Designing a nanobody against a Sel1 repeat-containing protein

The target is a Sel1 repeat-containing protein from Streptosporangiales: MGVERDEAKSEALLGEAVKSGLPTACGLFADRLSKQGNFEEARRYYQIAAEGGFTEAMPLLAKWYRDGIGGPPDKVQALRWLLKLIDFGDNSRWREIMSLARSMSDEEIREATRLVDRADEADFLIQKAKR

The starting binder is this nanobody, numbered sequentially along its chain: QVKLEESGGGLVQAGGSLRLSCAASGRTSSIDLMGWFRQTPGKERELVAAISGYGGSTHYADSVKGRFTISRDNAKSTVYLQMNSLKPEDTAVYYCAAYELYSDYDYWGPGTQVTVSS

In silico complex, binder last:
């Protein structure tokens, strides 16, 4: 009974943190939704988590937006989160960034760079994607 | 780490049925979800159906609801796509995919062609 009682108290605390928008809690809640197969709501809560700085959700979101998991594909959002990871020191994403950008229009690339305050890099990405 | 191999594709008349299989091998206990995608020439691939690695909960694209069923055999790490009432617009290369929620890796099979003749 102690394990069951602790689990119920833990779930109530998680629910409260999620209602408050705490990024880590939203990420954990999204994990539970994913394991239940509720991918649409999971993507929504991963998005909230990532916008709040939960960096672990950003590579996941990039893949889910690229592949259309949890909703329609959205290359702008996929590129947004790959670019955001560079702000957190993850410079391993450039190959994936360029692969995605080659499939995007110039305006889509400009929008993604705008979303992460990298608008001055848009022309560089557009030029590199055409190669 | 994880290898995926599809089977069961082929040529079928409209209104017919096919069952695709995706066998996963390797470190399959880390897979959090598996799914089927399809791609026609000149178009982006699209999600067809997905299944959770834990509870077996499922998700379907609107275009296949009521006609396609995804299922899983946990003991064999195999995922199935039962495709009924097939239409010519279901013609595509079908890919199996597997995802680990927090891994940089996603896994894809080589694909299997499904062709639905009118």
């Amino acid at each position: 009974m102690g394990v069951e009682r602790d689990e119920a108290k833990s779930e109530a605390l998680l629910g409260e943190a999620v209602k408050s928008g705490l990024p880590t809690a939203c990420g954990l809640f999204a994990d539970r939704l994913s394991k239940q197969g509720n991918f649409e709501e999971a993507r929504r809560y991963y998005q909230i988590a990532a916008e709040g700085g939960f960096t672990e959700a950003m590579p996941l979101l990039a893949k889910w937006y690229r592949d259309g998991i949890g909703g329609p594909p959205d290359k702008v959002q996929a590129l947004r989160w790959l670019l955001k990871l560079i702000d957190f020191g993850d410079n391993s994403r450039w190959r994936e960034i360029m692969s995605l950008a080659r499939s995007m229009s110039d305006e889509e690339i400009r929008e993604a760079t705008r979303l992460v305050d990298r608008a001055d890099e848009a022309d560089f990405l557009i030029q590199k994607a055409k190669r | 780490q994880v290898k995926l191999e599809e089977s069961g594709g082929g040529l079928v008349q409209a209104g017919g049925s096919l069952r695709l299989s995706c066998a996963a091998s390797g470190r399959t206990s880390s897979i959090d979800l598996m799914g089927w995608f399809r791609q026609t020439p000149g178009k982006e691939r699209e999600l067809v159906a997905a299944i959770s690695g834990y509870g077996g909960s499922t998700h379907y694209a609107d275009s296949v609801k009521g006609r396609f069923t995804i299922s899983r055999d946990n003991a064999k790490s195999t995922v199935y796509l039962q495709m009924n009432s097939l239409k010519p617009e279901d013609t595509a290369v079908y890919y199996c995919a597997a995802y680990e929620l927090y891994s940089d890796y996603d896994y894809w099979g080589p694909g299997t062609q499904v062709t639905v003749s009118s």

Every structure and every effect on binding described here is computed, and none is measured.

1. The first mutant carries S52N, in the binder's CDR2, and its predicted affinity falls compared with the starting design, our reference. In that design, S52 makes a hydrogen bond to the backbone of the target's K35. Asparagine can form hydrogen bonds too, but it is larger and holds its polar atoms farther from the main chain, so it may not fit the same way. The model cannot place this mutant on the target with confidence, which leaves that explanation a guess. We keep the serine.

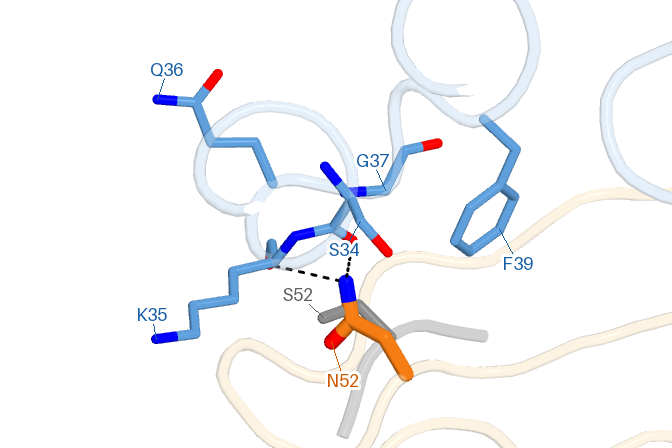
The binder's S52N mutation, with the old side chain in gray, the new one in orange, and target residues S34, K35, Q36, G37 and F39 in blue. In every panel, a dashed line is a polar contact in that particular model; the discussion ignores those that don't recur across predictions.

2. Next comes D104E, in CDR3. This mutant is less likely to bind, by the model. The binder's D104 forms a salt bridge with the target's R93, and glutamate offers the same negative charge on a side chain one carbon longer. Yet no reliable complex emerges, so we have no new contacts to explain the drop. Preserving the charge is not enough in this background, and the reference stays as it is.

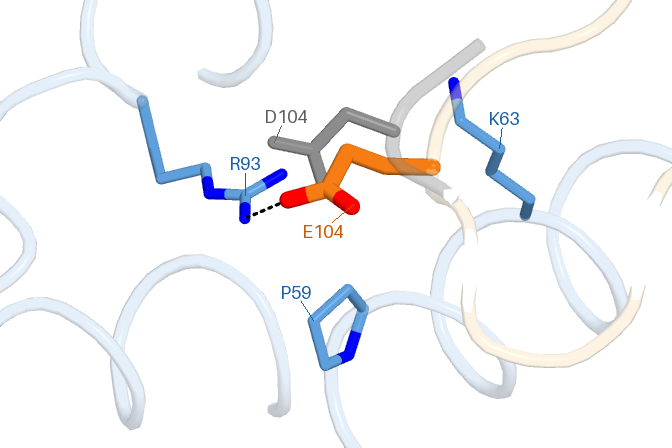
The binder's D104E mutation, with target residues P59, K63 and R93.

3. With Y102F, also in CDR3, predicted affinity goes down. The binder's Y102 lies against the target's D31 and E56 and makes a hydrogen bond to D31. Phenylalanine keeps the ring but lacks the hydroxyl, a useful partner for an acidic side chain. Losing it is a plausible cause, although the mutant's position on the target is too uncertain to confirm this. The tyrosine stays.

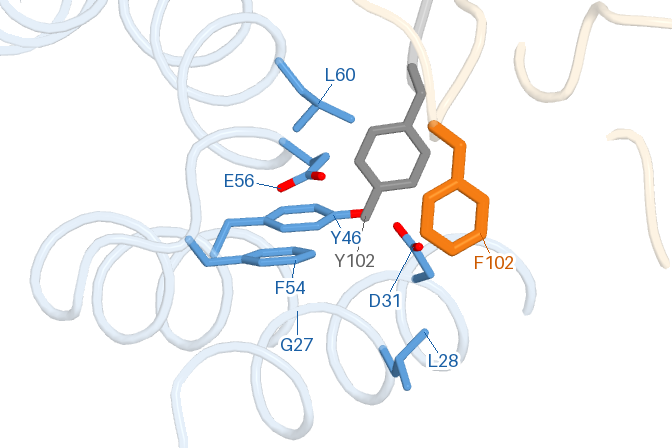
The binder's Y102F mutation, with target residues G27, L28, D31, Y46, F54, E56 and L60.

4. Now we take two mutations together, S57A in CDR2 and L101F in CDR3, and predicted affinity is about unchanged. The binder's S57 makes a hydrogen bond to the backbone of the target's Q36, whereas alanine simply rests against that residue. The binder's F101 keeps the leucine's contacts with the target's S34 and L60 and also reaches W64. Elsewhere, the binder's L33 picks up the target's I69. Extra nonpolar contact may offset the lost hydrogen bond, or neither change may matter much. Neither mutation is carried forward.

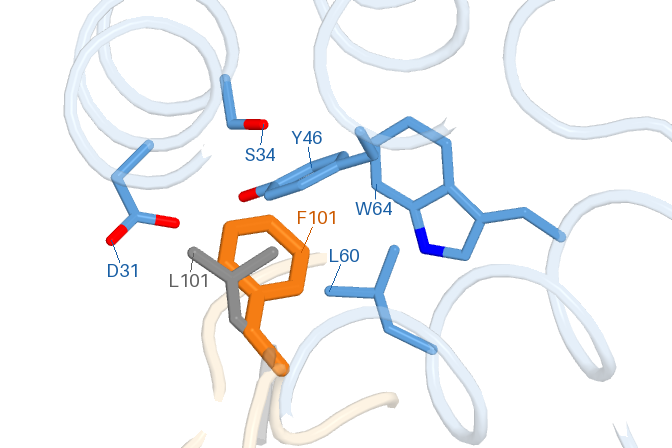
The binder's L101F mutation, with target residues D31, S34, Y46, L60 and W64.

5. This mutant combines S52N and S57G, both in CDR2. By the model, it is far more likely to bind. The binder's N52 now makes a hydrogen bond to the target's S34 and sits against S34 and K35. At binder position 57, the serine's bond to the target's Q36 gives way to a backbone-to-backbone hydrogen bond between G57 and the target's K35. Other contacts rearrange as well: the binder's L33 gains the target's I69, Y99 gains K63 and Y102 gains F54, while L101 comes away from S34 and L60.

Recall that S52N alone lowers predicted affinity. Glycine has no side chain and allows unusual backbone angles, so it may let the loop settle where the asparagine fits. We have no mutant with S57G alone, so the gain belongs to the pair. Both mutations go into the new reference.

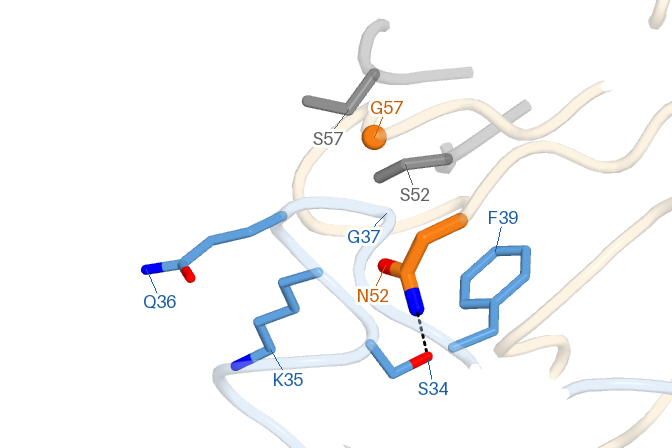
The binder's S52N and S57G mutations, with target residues S34, K35, Q36, G37 and F39.

6. We return to D104E, this time on the new reference, and predicted affinity rises. Here the binder's D104 rests against the target's R93 and forms a salt bridge with it, makes a backbone hydrogen bond to K63, and sits near the negative charge of D90. E104 keeps the salt bridge and is still near D90, but shows neither of the other two contacts in this structure. The contacts therefore do not explain the gain. Perhaps the longer side chain suits the rearranged interface. Since the same mutation has the opposite effect in mutant 2, its value seems to depend on the rest of the binder. E104 joins the reference.

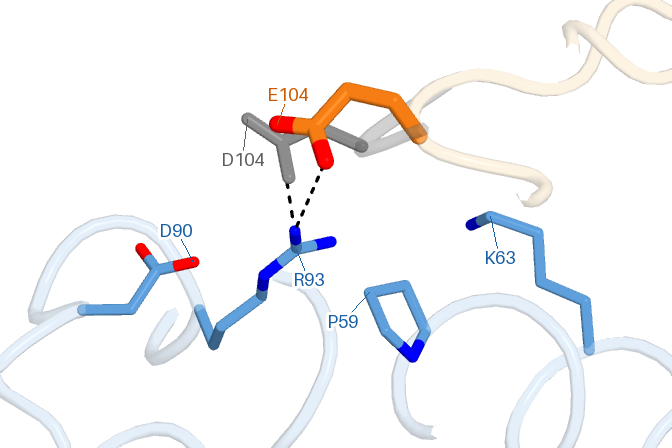
The binder's D104E mutation, with target residues P59, K63, D90 and R93.

7. Back in CDR2, G57H makes the binder much less likely to bind, by the model. G57 brings the binder's main chain close enough to form a hydrogen bond with the main chain of the target's K35. Histidine adds a bulky ring and restricts the backbone, and either could prevent that close approach. This is an inference, because the model finds no convincing arrangement for the complex. We hold on to the glycine.

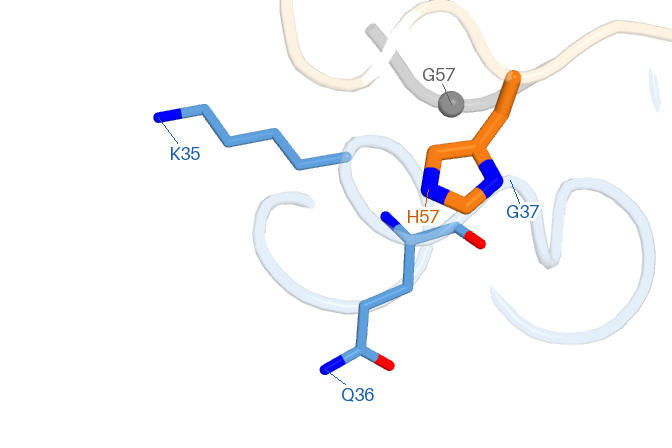
The binder's G57H mutation, with target residues K35, Q36 and G37.

8. In the same loop we try N52W, and predicted affinity falls sharply. Tryptophan touches the target's S34 and K35, just as the asparagine does, but the hydrogen bond to S34 is gone. The binder's L101 regains contact with the target's L60, which evidently does not make up for it. This polar stretch of helix seems better served by a compact hydrogen-bonding side chain than by a large ring. N52 remains.

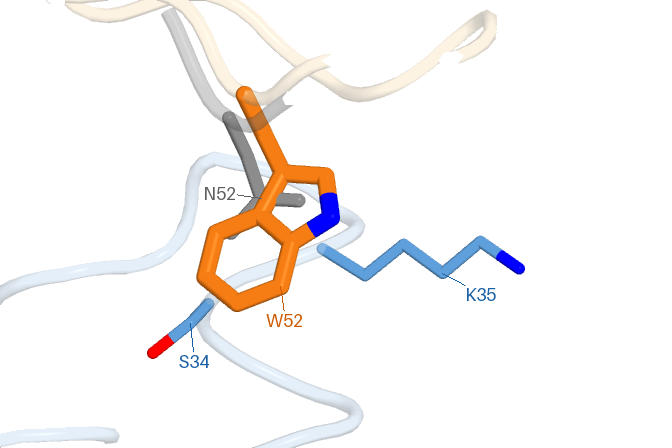
The binder's N52W mutation, with target residues S34 and K35.

9. The CDR2 mutation T58V leaves predicted affinity essentially where it is. The binder's T58 only grazes the target's Q36 and G37, and valine only grazes G37. The two side chains have nearly the same shape, with a methyl replacing the hydroxyl, and at the rim of the interface that difference probably counts for little. The reference keeps its threonine.

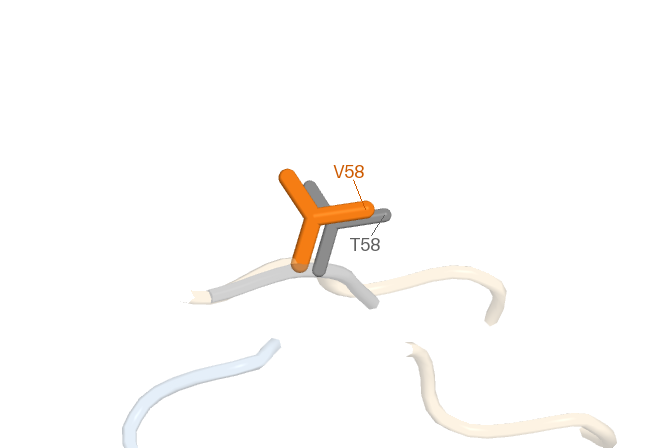
The binder's T58V mutation, with no target residue near enough to be drawn.

10. With A50I, in CDR2, the design is more likely to bind, by the model. The binder's A50 touches the target's F39. Isoleucine keeps that contact and extends to the target's I69. Both partners are hydrophobic, so the larger side chain probably fills space that alanine leaves empty and buries more nonpolar surface. This mutant becomes the reference.

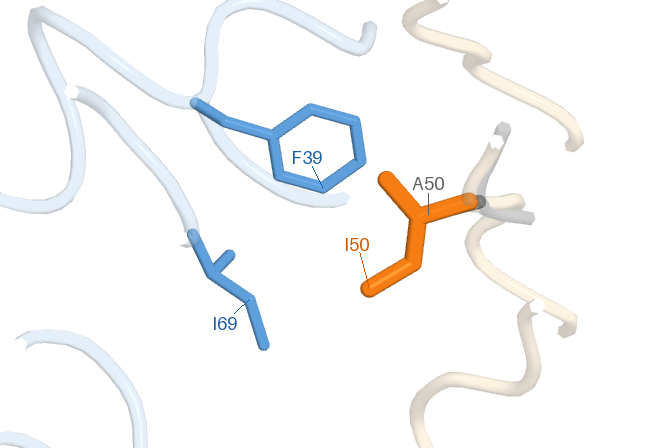
The binder's A50I mutation, with target residues F39 and I69.

11. Here L33I in CDR1 is paired with G57L in CDR2, and predicted affinity drops steeply. The binder's L33 contacts the target's F39, W64 and I69; isoleucine, which branches closer to the backbone, reaches only F39 and W64. The binder's I50 loses I69 as well. L57 leans on the target's Q36 and G37, without the glycine's backbone bond to K35. The binder's N52 leaves the target's S34 and bonds to the K35 backbone instead. New contacts from the binder's L101 to the target's L60, and from the backbone of S103 to K63, do not rescue the design. A bulky residue at position 57 fits the pattern of mutant 7, but either mutation could contribute, and we keep neither.

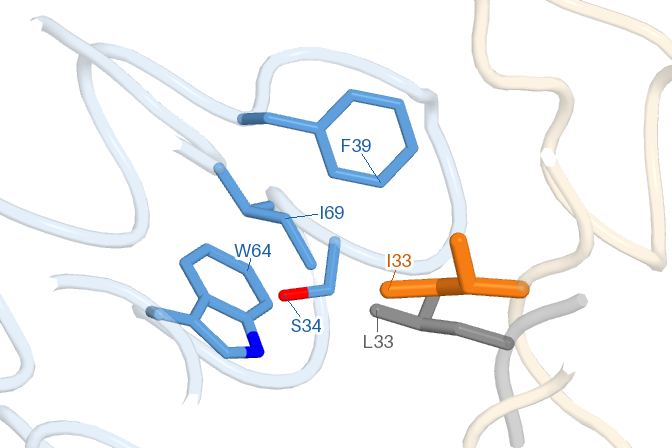
The binder's L33I mutation, with target residues S34, F39, W64 and I69.

12. Two CDR3 mutations come next, Y99R and D106W. The model makes this mutant far less likely to bind. In the reference, the binder's Y99 lies against the target's K63 and I69 and makes a hydrogen bond to D67. The binder's D106 forms salt bridges with the target's K63 and R66, though it also sits near the negatively charged D67. Together, the mutations add a positive charge and remove a negative one beside two basic target residues, which could be costly. With no trustworthy structure for the mutant, we cannot divide the blame. The reference is unchanged.

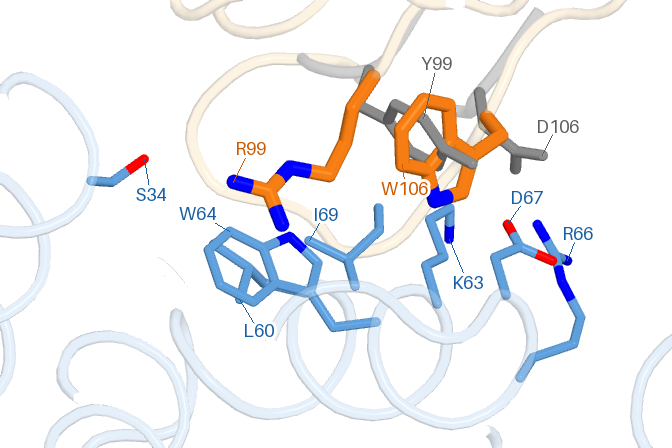
The binder's Y99R and D106W mutations, laid onto the reference pose, with target residues S34, L60, K63, W64, R66, D67 and I69.

13. For Y54F, in CDR2, the model sees no real change in the likelihood of binding. The binder's residue 54 lies against the target's K35 whether it is tyrosine or phenylalanine. The ring, which can cover the hydrocarbon part of a lysine, appears to be enough. Compare the binder's Y102, which makes a hydrogen bond and does not tolerate the same swap in mutant 3. We stay with Y54.

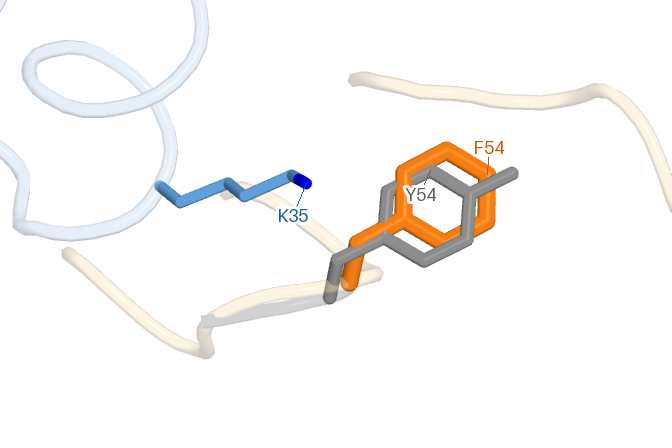
The binder's Y54F mutation, with target residue K35.

14. Now Y99K is made alone in CDR3, and the fall in predicted affinity is large. Lysine might seem a natural partner for the target's D67, but the binder shifts to a different pose. The tyrosine's contacts with the target's K63, D67 and I69 disappear, and K99 instead touches the target's L14, near the positive charge of R32. The binder's L33 also loses the target's I69. The original site seems to favor a neutral ring that can both pack and form a hydrogen bond, and a flexible cation beside K63 is probably a poor substitute. Y99 stays.

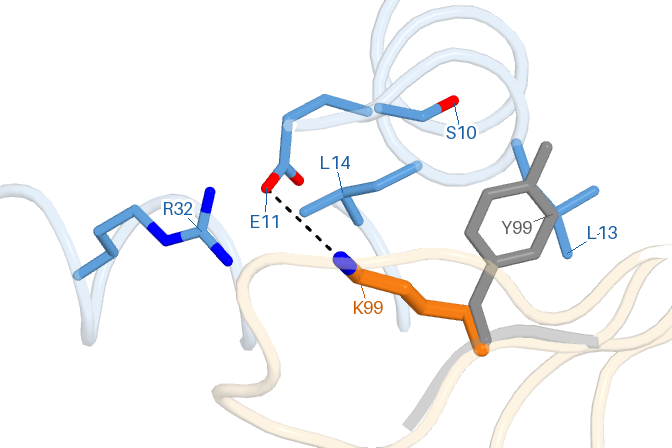
The binder's Y99K mutation, with the old binder laid onto the new pose and target residues S10, E11, L13, L14 and R32.

15. Combining T58Q in CDR2 with Y99K in CDR3 gives a mutant that is much less likely to bind, by the model. The binder's T58 only brushes the target's G37 and F39 in the reference, whereas Y99 engages K63, D67 and I69. The mutant has no dependable placement on the target. Since Y99K alone is enough for a large predicted loss, we learn little about glutamine at position 58, except that it offers no rescue. Both mutations are set aside.

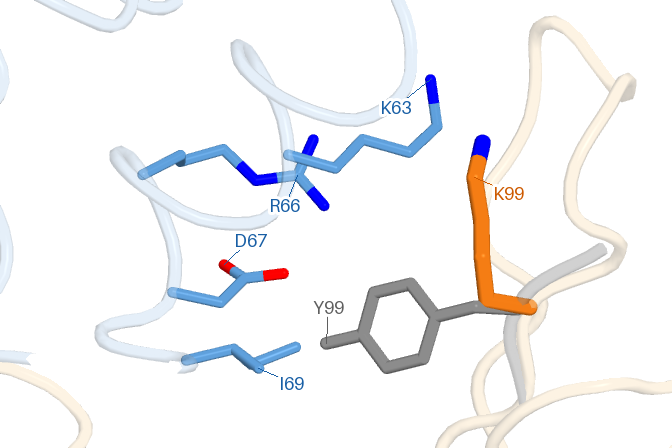
The binder's Y99K mutation, laid onto the reference pose, with target residues K63, R66, D67 and I69.

16. This mutant pairs I50L in CDR2 with D106E in CDR3, and predicted affinity holds about level. The binder's L50 reaches the target's F39 and I69, as isoleucine does. The binder's E106 still rests against the target's K63 and forms a salt bridge with R66, but it loses the salt bridge to K63 and lies near the acidic E96 as well as D67. Both positions keep their chemical character, which may be why the pair is tolerated despite those less favorable charge contacts. The reference stands.

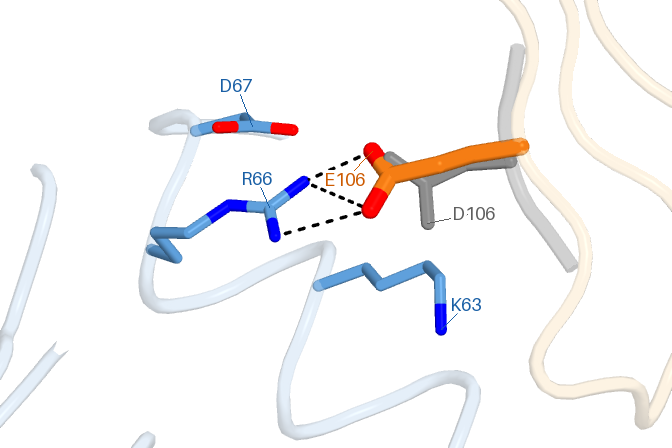
The binder's D106E mutation, with target residues K63, R66 and D67.

The best design overall is mutant 10, which carries A50I, S52N, S57G and D104E and is far more likely to bind than the starting nanobody, by the model. Its interface is predicted with confidence, and its sequence is: QVKLEESGGGLVQAGGSLRLSCAASGRTSSIDLMGWFRQTPGKERELVAIINGYGGGTHYADSVKGRFTISRDNAKSTVYLQMNSLKPEDTAVYYCAAYELYSEYDYWGPGTQVTVSS

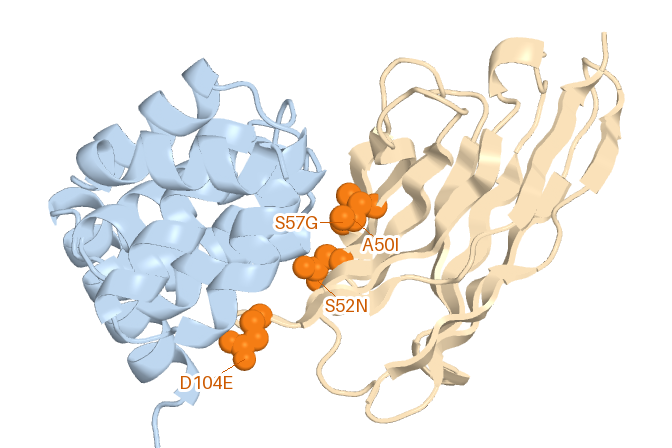
The whole final complex, with the target in pale blue, the binder in pale orange, and the side chains that differ from the start as orange spheres.

So what does this target want from a binder? The predictions favor hydrophobic side chains over its patch of F39, W64 and I69. The binder's L33 touches all three, and position 50 does better with isoleucine than alanine, with leucine apparently acceptable too. Along the target's S34 and K35, they favor the binder's N52 and G57 together, one bonding to S34 and the other allowing the two backbones to meet. A ring at binder position 54 covers K35 with or without a hydroxyl, and position 58, at the rim, accepts threonine or valine.

In CDR3, the predictions favor tyrosines at 99 and 102, each combining packing with a hydrogen bond to a target aspartate, D67 and D31 respectively. They also favor acidic residues facing the target's basic ones: glutamate at 104 for R93, once N52 and G57 are in place, and an acid at 106 for K63 and R66. The binder's framework adds a salt bridge from E44 to the target's K75, and its F37 and W108 rest against the target's D67, though none of these is tested by mutation.

The predictions argue against bulky side chains at binder positions 52 and 57, a positive charge at 99, and removing the hydroxyl at 102. They also caution against judging a mutation in only one background, since S52N and D104E each lower predicted affinity in the starting nanobody and both belong to the best design.